Target, the ribosomal silencing factor RsfS from Methylohalomonas lacus: MTHNEMLTSTIVTALDDMKAIDVQVLDVSEITSFTDTMIIASGRSDVQVKALANGVVAAVKEQGIQPIGVEGVPSEWILVDLGDAVAHIMHPTARAYYQLEKLWSGDLSMPEDSIQESARH

Starting nanobody: EVQLVESGGGLVQPGGSLRLSCAASGFTSRFYSMAWFRQAPGKEREGVSGIIPVFGSTYYADSVKGRFTISSDNAKNTVYLQMNSLRPEDTAVYYCARHNLPGLRLLDPTDYDYWGKGTLVTVSS

Predicted complex (target, then binder):
Amino acid sequence: MTHNEMLTSTIVTALDDMKAIDVQVLDVSEITSFTDTMIIASGRSDVQVKALANGVVAAVKEQGIQPIGVEGVPSEWILVDLGDAVAHIMHPTARAYYQLEKLWSGDLSMPEDSIQESARH
Amino acid sequence: EVQLVESGGGLVQPGGSLRLSCAASGFTSRFYSMAWFRQAPGKEREGVSGIIPVFGSTYYADSVKGRFTISSDNAKNTVYLQMNSLRPEDTAVYYCARHNLPGLRLLDPTDYDYWGKGTLVTVSS
Repeated sequence: MTHNEMLTSTIVTALDDMKAIDVQVLDVSEITSFTDTMIIASGRSDVQVKALANGVVAAVKEQGIQPIGVEGVPSEWILVDLGDAVAHIMHPTARAYYQLEKLWSGDLSMPEDSIQESARH
Repeated sequence: EVQLVESGGGLVQPGGSLRLSCAASGFTSRFYSMAWFRQAPGKEREGVSGIIPVFGSTYYADSVKGRFTISSDNAKNTVYLQMNSLRPEDTAVYYCARHNLPGLRLLDPTDYDYWGKGTLVTVSS
């Protein structure tokens, strides 16, 4: 099992154990140089979003992995930067609004009320 | 200490070009949104252009589409605004702004936590 596969498994297991909603794992290594894997999951409230993010941080630290950073605390969207992976823990409303999955899946169209399509295409 | 520093402003004739730079330092987050805003005397600050580097996504206000191009150099932590075909109505102080999440409610200044001090662009004969 590769280091990235172990990291992804650690994140997903922590999210599943804490009953995260709609956990999605995306390989973005061909799309961006920032990271290799994007994990998106939801919590039902800002409190659960925070708890899920803390659980991911605790789980990766237990495996000897130090997060690079955590952003958006305390909000409806918390980003946990783990280097080769990034976890987005979002309330379903924020997740529907920003549609990060569409951006990373190779669909560069954005909802009209969030951002315009990139000029690079 | 976090800092955003704009540069590249100046006096230019109508139809001319300028390239603005926004150098970011002290930020530890790798996932962010950055935007250019401008404020002319007696007017409210307005959004000009934005970028989310991790997605490669860009946005432009209608008044600058086709004339301005935003880009980023992630290795230098710098965002650029190439301004072509400048008009007198583009005269303003230009500010860069940063939000440490890779998503925008587009060019709403209340979504940005960090701001530079601005660089003056004057378009005049």

The site spanned a sheet face (Trp77, Leu79, Asp81, Val86), a loop bearing Phe34 and helical residues including Tyr97 and Trp104. The nanobody approached it with all three CDRs. Numbering is sequential along each chain. Every structure, and every gain, loss or tie described here, was computed rather than measured.

## Design 1: V54T + S57F

With these CDR2 edits, the nanobody was expected to be a stronger binder. Its Thr54 kept valine's backbone hydrogen bond to the target's Thr32 and packing against Phe34. Its Phe57 rested on the target's Leu103, which serine had only grazed. The added hydrophobic contact plausibly helped, though the edits were not separated. This became the parent sequence.

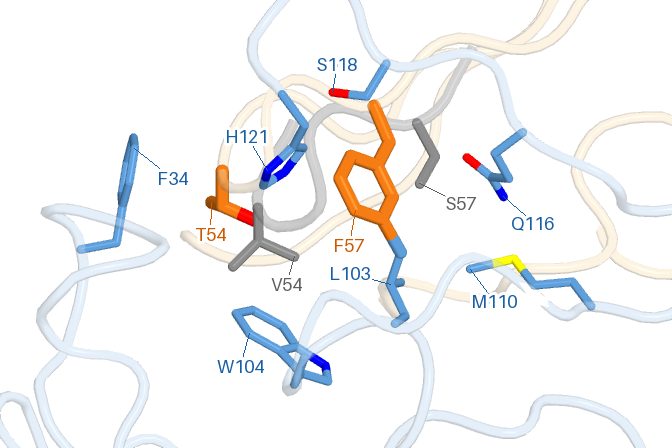
V54T + S57F near the target's Phe34 and Leu103, with old side chains gray, new ones orange and target residues blue. Each close-up shows one of several predicted models, with close polar atoms joined by dashes; the description keeps to bonds found in a majority of the models.

## Design 2: R105D

A weaker binder was predicted, and the edit was dropped. In CDR3, arginine had lain against the target's Tyr97, Tyr98 and Ser114. Aspartate hydrogen-bonded to Tyr97 but lost the other contacts, suggesting that it was too short to cover these rings.

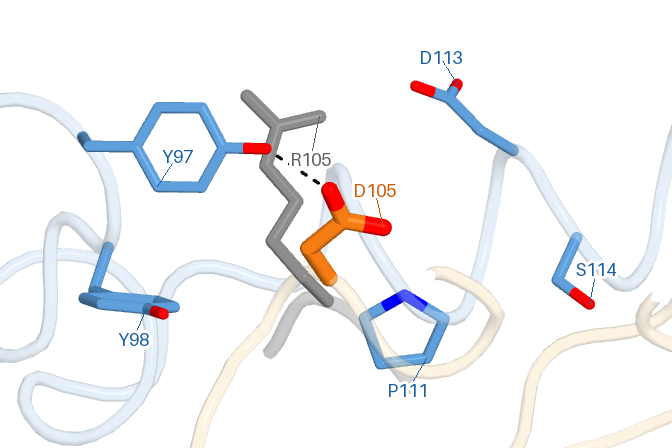
R105D beside the target's Tyr97, Tyr98 and Ser114.

## Design 3: G56S + F57A + N100Y

This combination was expected to bind more weakly and was set aside. The binder's Ser56, like glycine, made no lasting contact, while Ala57 gave up the target's Leu103 and only brushed Leu108. In CDR3, Tyr100 met the target's Gly72 instead of Glu71. The pose also shifted, leaving no single edit to blame.

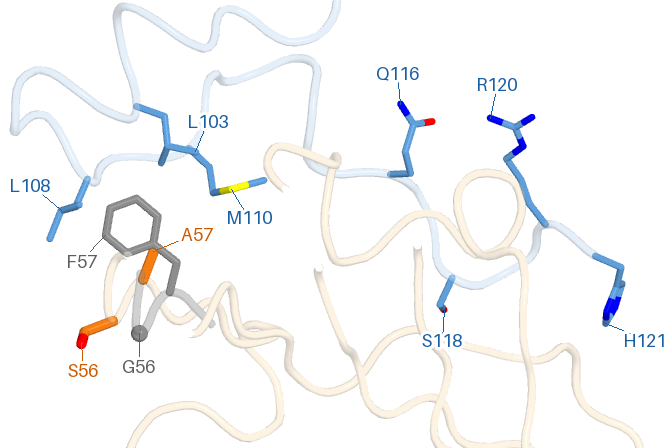
G56S + F57A near the target's Leu103 and Leu108.

## Design 4: N100Y

Alone, N100Y gave a much weaker predicted binder and was discarded. Asparagine had sat against the target's Glu71. A ring may have been too bulky there, but no reliable pose emerged to show it.

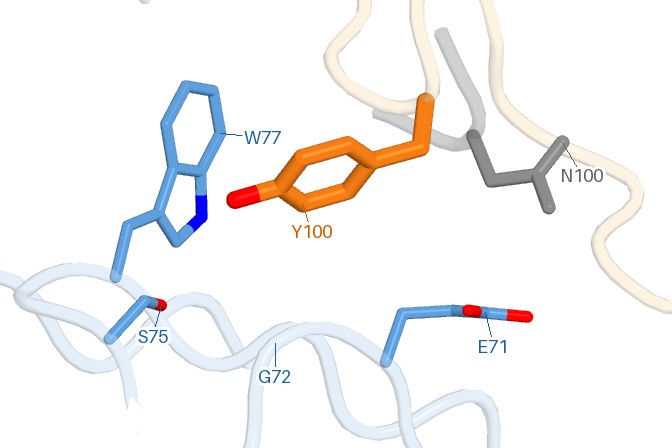
N100Y near the target's Glu71, Gly72 and Trp77.

## Design 5: F31G + Y59A

Expected binding fell sharply, so neither edit was kept. In CDR1, Phe31 had nestled among the target's Phe34, Thr35, Met38, Leu79, Asp81 and Val86, while CDR2's Tyr59 touched Ile115. Emptying that largely hydrophobic patch was the likelier cause, although the edits came together and the complex could not be modelled with confidence.

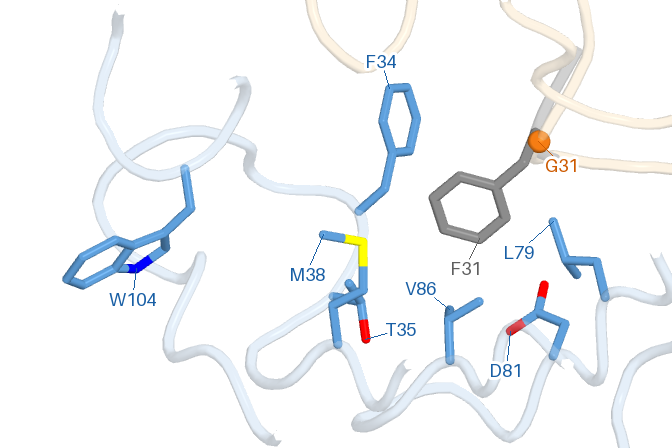
F31G among the target's Phe34, Met38, Leu79 and Val86.

## Design 6: F55R

This CDR2 edit was expected to make a stronger binder. Phenylalanine had touched the target's Ile31 and Trp104. Arginine kept both, reached Leu103 and Leu108, and hydrogen-bonded to the backbone of Leu103 and Ser105. Its long stem apparently preserved the packing while its tip added bonds that phenylalanine could not make. The design became the parent sequence.

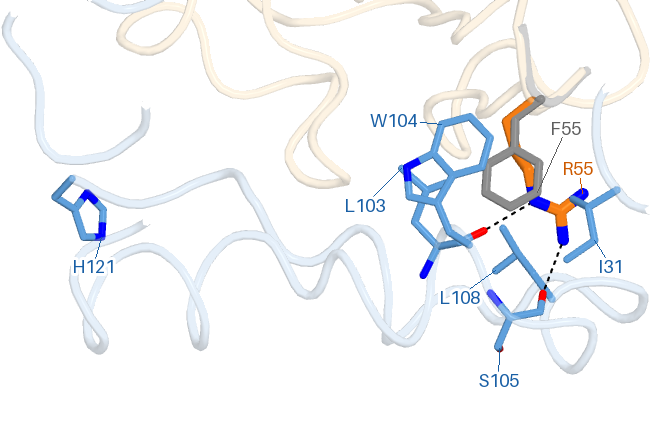
F55R beside the target's Ile31, Leu103, Trp104 and Ser105.

## Design 7: G103F + R105Y

The pair was predicted to weaken binding and was not retained. The binder's Phe103 pressed on the target's Trp77 and Tyr98, which glycine had scarcely reached. Tyr105 stayed on the target's Tyr97 but lost Tyr98 and arginine's hydrogen bonds to the backbone. The binder's Pro102 also left the target's Leu79 and His88, so the added bulk may have displaced CDR3.

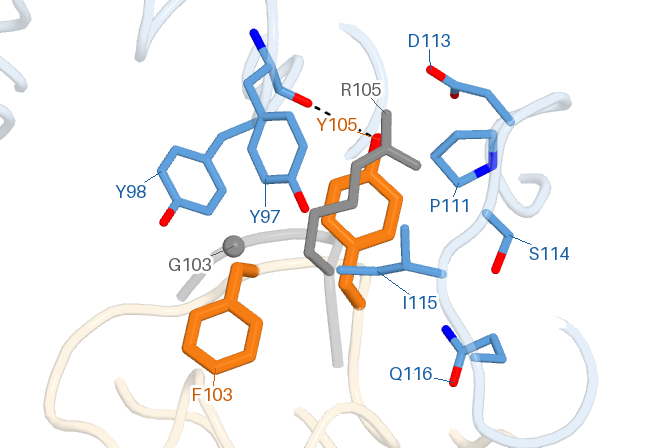
G103F + R105Y near the target's Tyr97, Tyr98 and Ser114.

## Design 8: Y59F

Predicted binding was essentially unchanged, and the parent sequence stood. The ring moved from the target's Gln116 to Glu112 and Ile115, suggesting that the hydroxyl contributed little here.

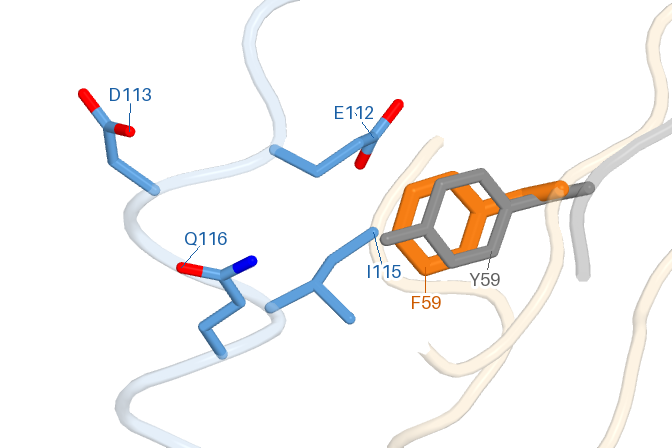
Y59F near the target's Glu112, Ile115 and Gln116.

## Design 9: P102I

A much weaker binder was expected, and proline stayed. It had fitted against the target's Trp77, Leu79 and His88. Isoleucine kept His88 and reached Trp104 but lost the rest. Proline's compact ring probably both suited the sheet and held CDR3 in shape.

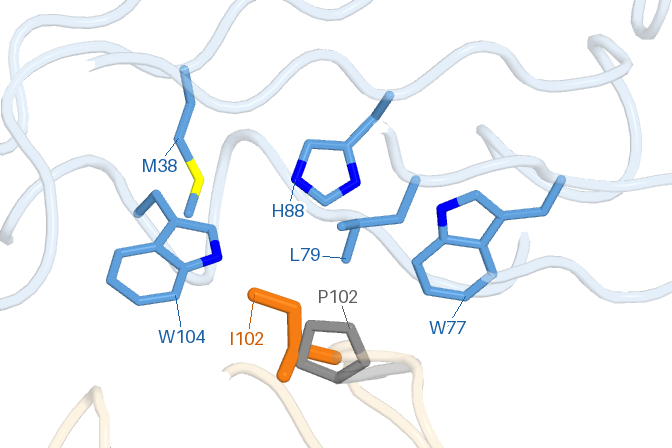
P102I among the target's Trp77, Leu79, His88 and Trp104.

## Design 10: T54V + F57S + L104F

These edits gave a weaker expected binder and were dropped. The binder's Val54 kept its backbone bond to the target's Thr32, but Ser57 lost the packing on Leu108. In CDR3, Leu104 had touched the target's Gln99, Leu103 and Ile115, with backbone hydrogen bonds to Tyr98 and Gln116. Phenylalanine exchanged all this for Met110. Either loss could have mattered.

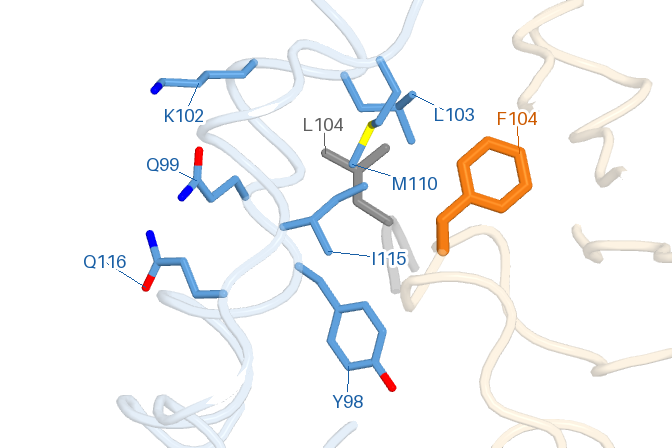
L104F near the target's Tyr98, Leu103, Met110 and Ile115.

## Design 11: R30H + R55D

The design was expected to be a far weaker binder and went no further. In CDR1, Arg30 had formed a salt bridge with the target's Asp81 and hydrogen bonds to the backbone of Phe34 and Gly83, all lost with histidine. The binder's Asp55 retained only its contact with the target's Trp104. Both replacements probably lacked the necessary reach, and aspartate cannot donate arginine's hydrogen bonds, but their separate costs remained unknown.

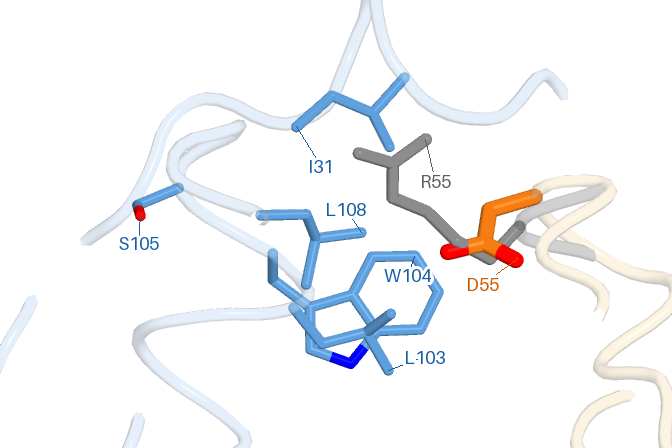
R55D near the target's Ile31, Leu103, Trp104 and Ser105.

## Design 12: L104I

Stronger binding was predicted, making this the parent sequence. Isoleucine packed on the target's Tyr98 but gave up leucine's other contacts and backbone bonds. Nearby, the binder's Pro102 gained a backbone hydrogen bond to the target's Trp104, and its Leu106 met Gln116. The branched side chain may have reseated the loop, though the contacts alone did not explain the gain.

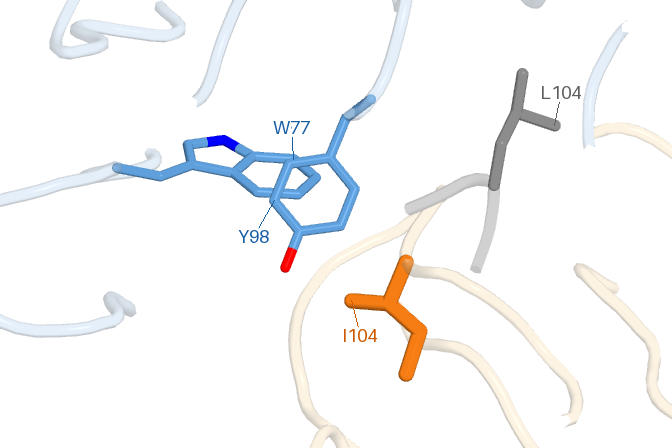
L104I beside the target's Trp77 and Tyr98, with the old binder overlaid on the new pose.

## Design 13: Y59F + G103F + R105Y

Together these were expected to make a much weaker binder, and the parent sequence remained. The binder's Phe59 lost tyrosine's hydrogen bond to the target's Glu117. Tyr105 lay on the target's Tyr97 and Tyr98, and Phe103 again pressed on Trp77 and Tyr98. The binder's Pro102 lost both the target's His88 and its bond to Trp104. Crowding within CDR3 was one possible cause.

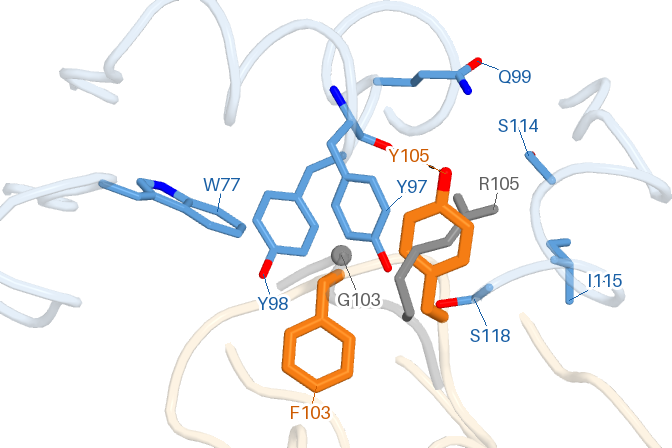
G103F + R105Y near the target's Trp77, Tyr97 and Tyr98.

## Design 14: Y59F + R105Y + D113A

This set was expected to be a stronger binder and became the parent sequence. The binder's Phe59 lay along the target's Gln116, Ala119 and Arg120. Tyr105 kept arginine's packing on the target's Tyr97 and Tyr98, reached Ala119 and His121, and hydrogen-bonded to Gln99 and the Tyr97 backbone. CDR3 position 113 made no stable contact before or after.

The contrast with design 13 pointed to G103F as the liability there, although D113A could have helped indirectly. The binder's Pro102 lost the same contacts in both, so that loss did not explain the difference.

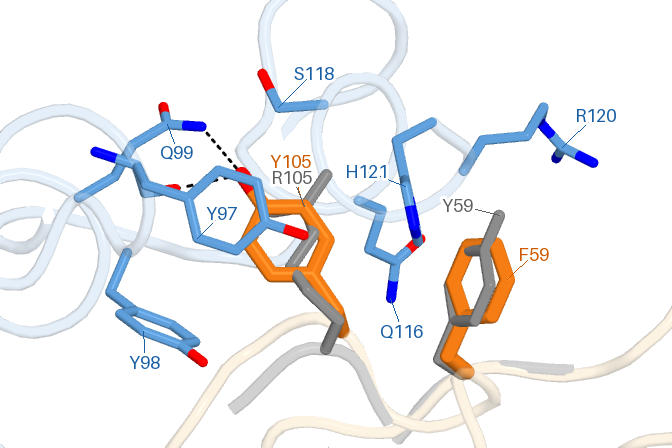
Y59F + R105Y near the target's Tyr97, Gln99, Gln116 and Arg120.

## Design 15: N100K

Predicted binding dropped steeply, and asparagine was retained. Lysine formed a salt bridge with the target's Glu71, but the binder's Phe31 lost the target's Trp104, and its Phe57 and Thr58 lost Gln116. As with tyrosine, a larger side chain seemed to fit poorly, even with a complementary charge.

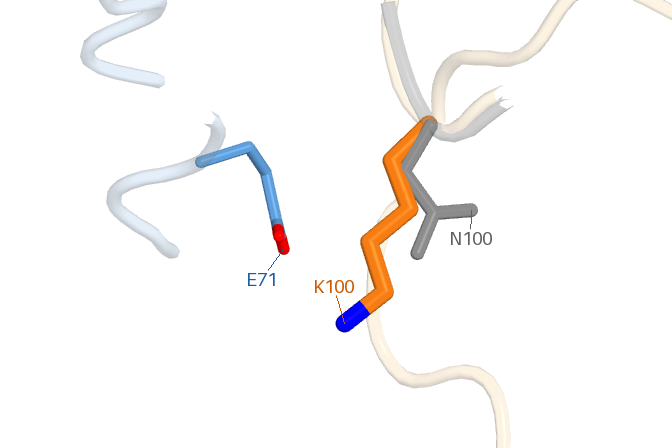
N100K beside the target's Glu71.

## Design 16: F57H

A far weaker binder was expected, so the edit was rejected. Phenylalanine had contacted the target's Leu103, Leu108, Ile115, Gln116 and Ala119. Histidine touched only Leu103 and Met110, and the pose moved. A smaller, more polar ring probably suited this hydrophobic cluster less well.

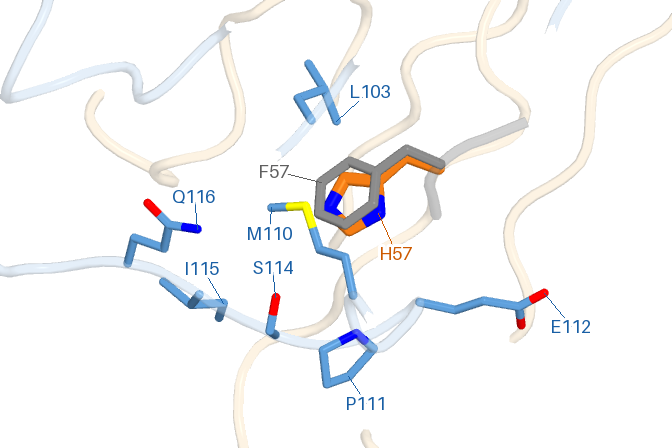
F57H near the target's Leu103, Met110, Ile115 and Gln116.

## What the predictions favored

Design 14 was the best overall and was expected to be a much stronger binder than the start. It carried V54T + F55R + S57F + Y59F + L104I + R105Y + D113A.

Final sequence: EVQLVESGGGLVQPGGSLRLSCAASGFTSRFYSMAWFRQAPGKEREGVSGIIPTRGFTFYADSVKGRFTISSDNAKNTVYLQMNSLRPEDTAVYYCARHNLPGIYLLDPTDYAYWGKGTLVTVSS

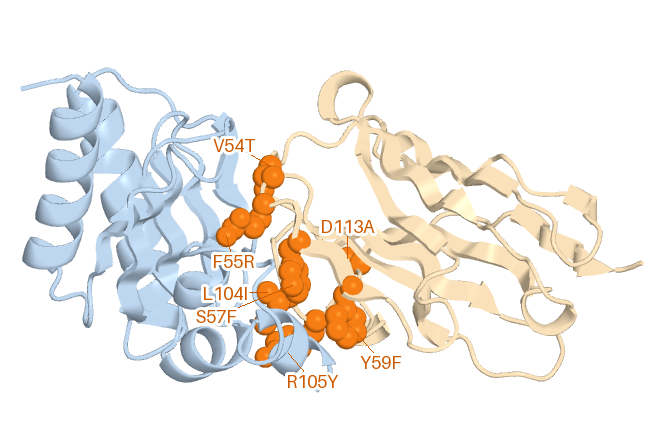
The final complex, with the target pale blue, the binder pale orange and side chains changed from the start as orange spheres.

In CDR1, the predictions favored Arg30 against the target's Asp81 and Phe31 in the hydrophobic patch by Phe34, though each was changed only alongside another edit. In CDR2, they favored Arg55, long enough to pack on the target's Trp104 and bond to the adjacent backbone, and a nonpolar ring at 57 against the target's Leu103 and Leu108. Either tyrosine or phenylalanine served at binder position 59.

In CDR3, they favored compact Asn100, Pro102 on the target's sheet, glycine at 103, isoleucine at 104, and arginine or tyrosine at 105 to cover the target's Tyr97 and Tyr98. Designs with larger residues at binder positions 100 or 103, aspartate at 55 or 105, or a small or polar residue at 57 all had weaker predicted binding, even when they gained a hydrogen bond or salt bridge.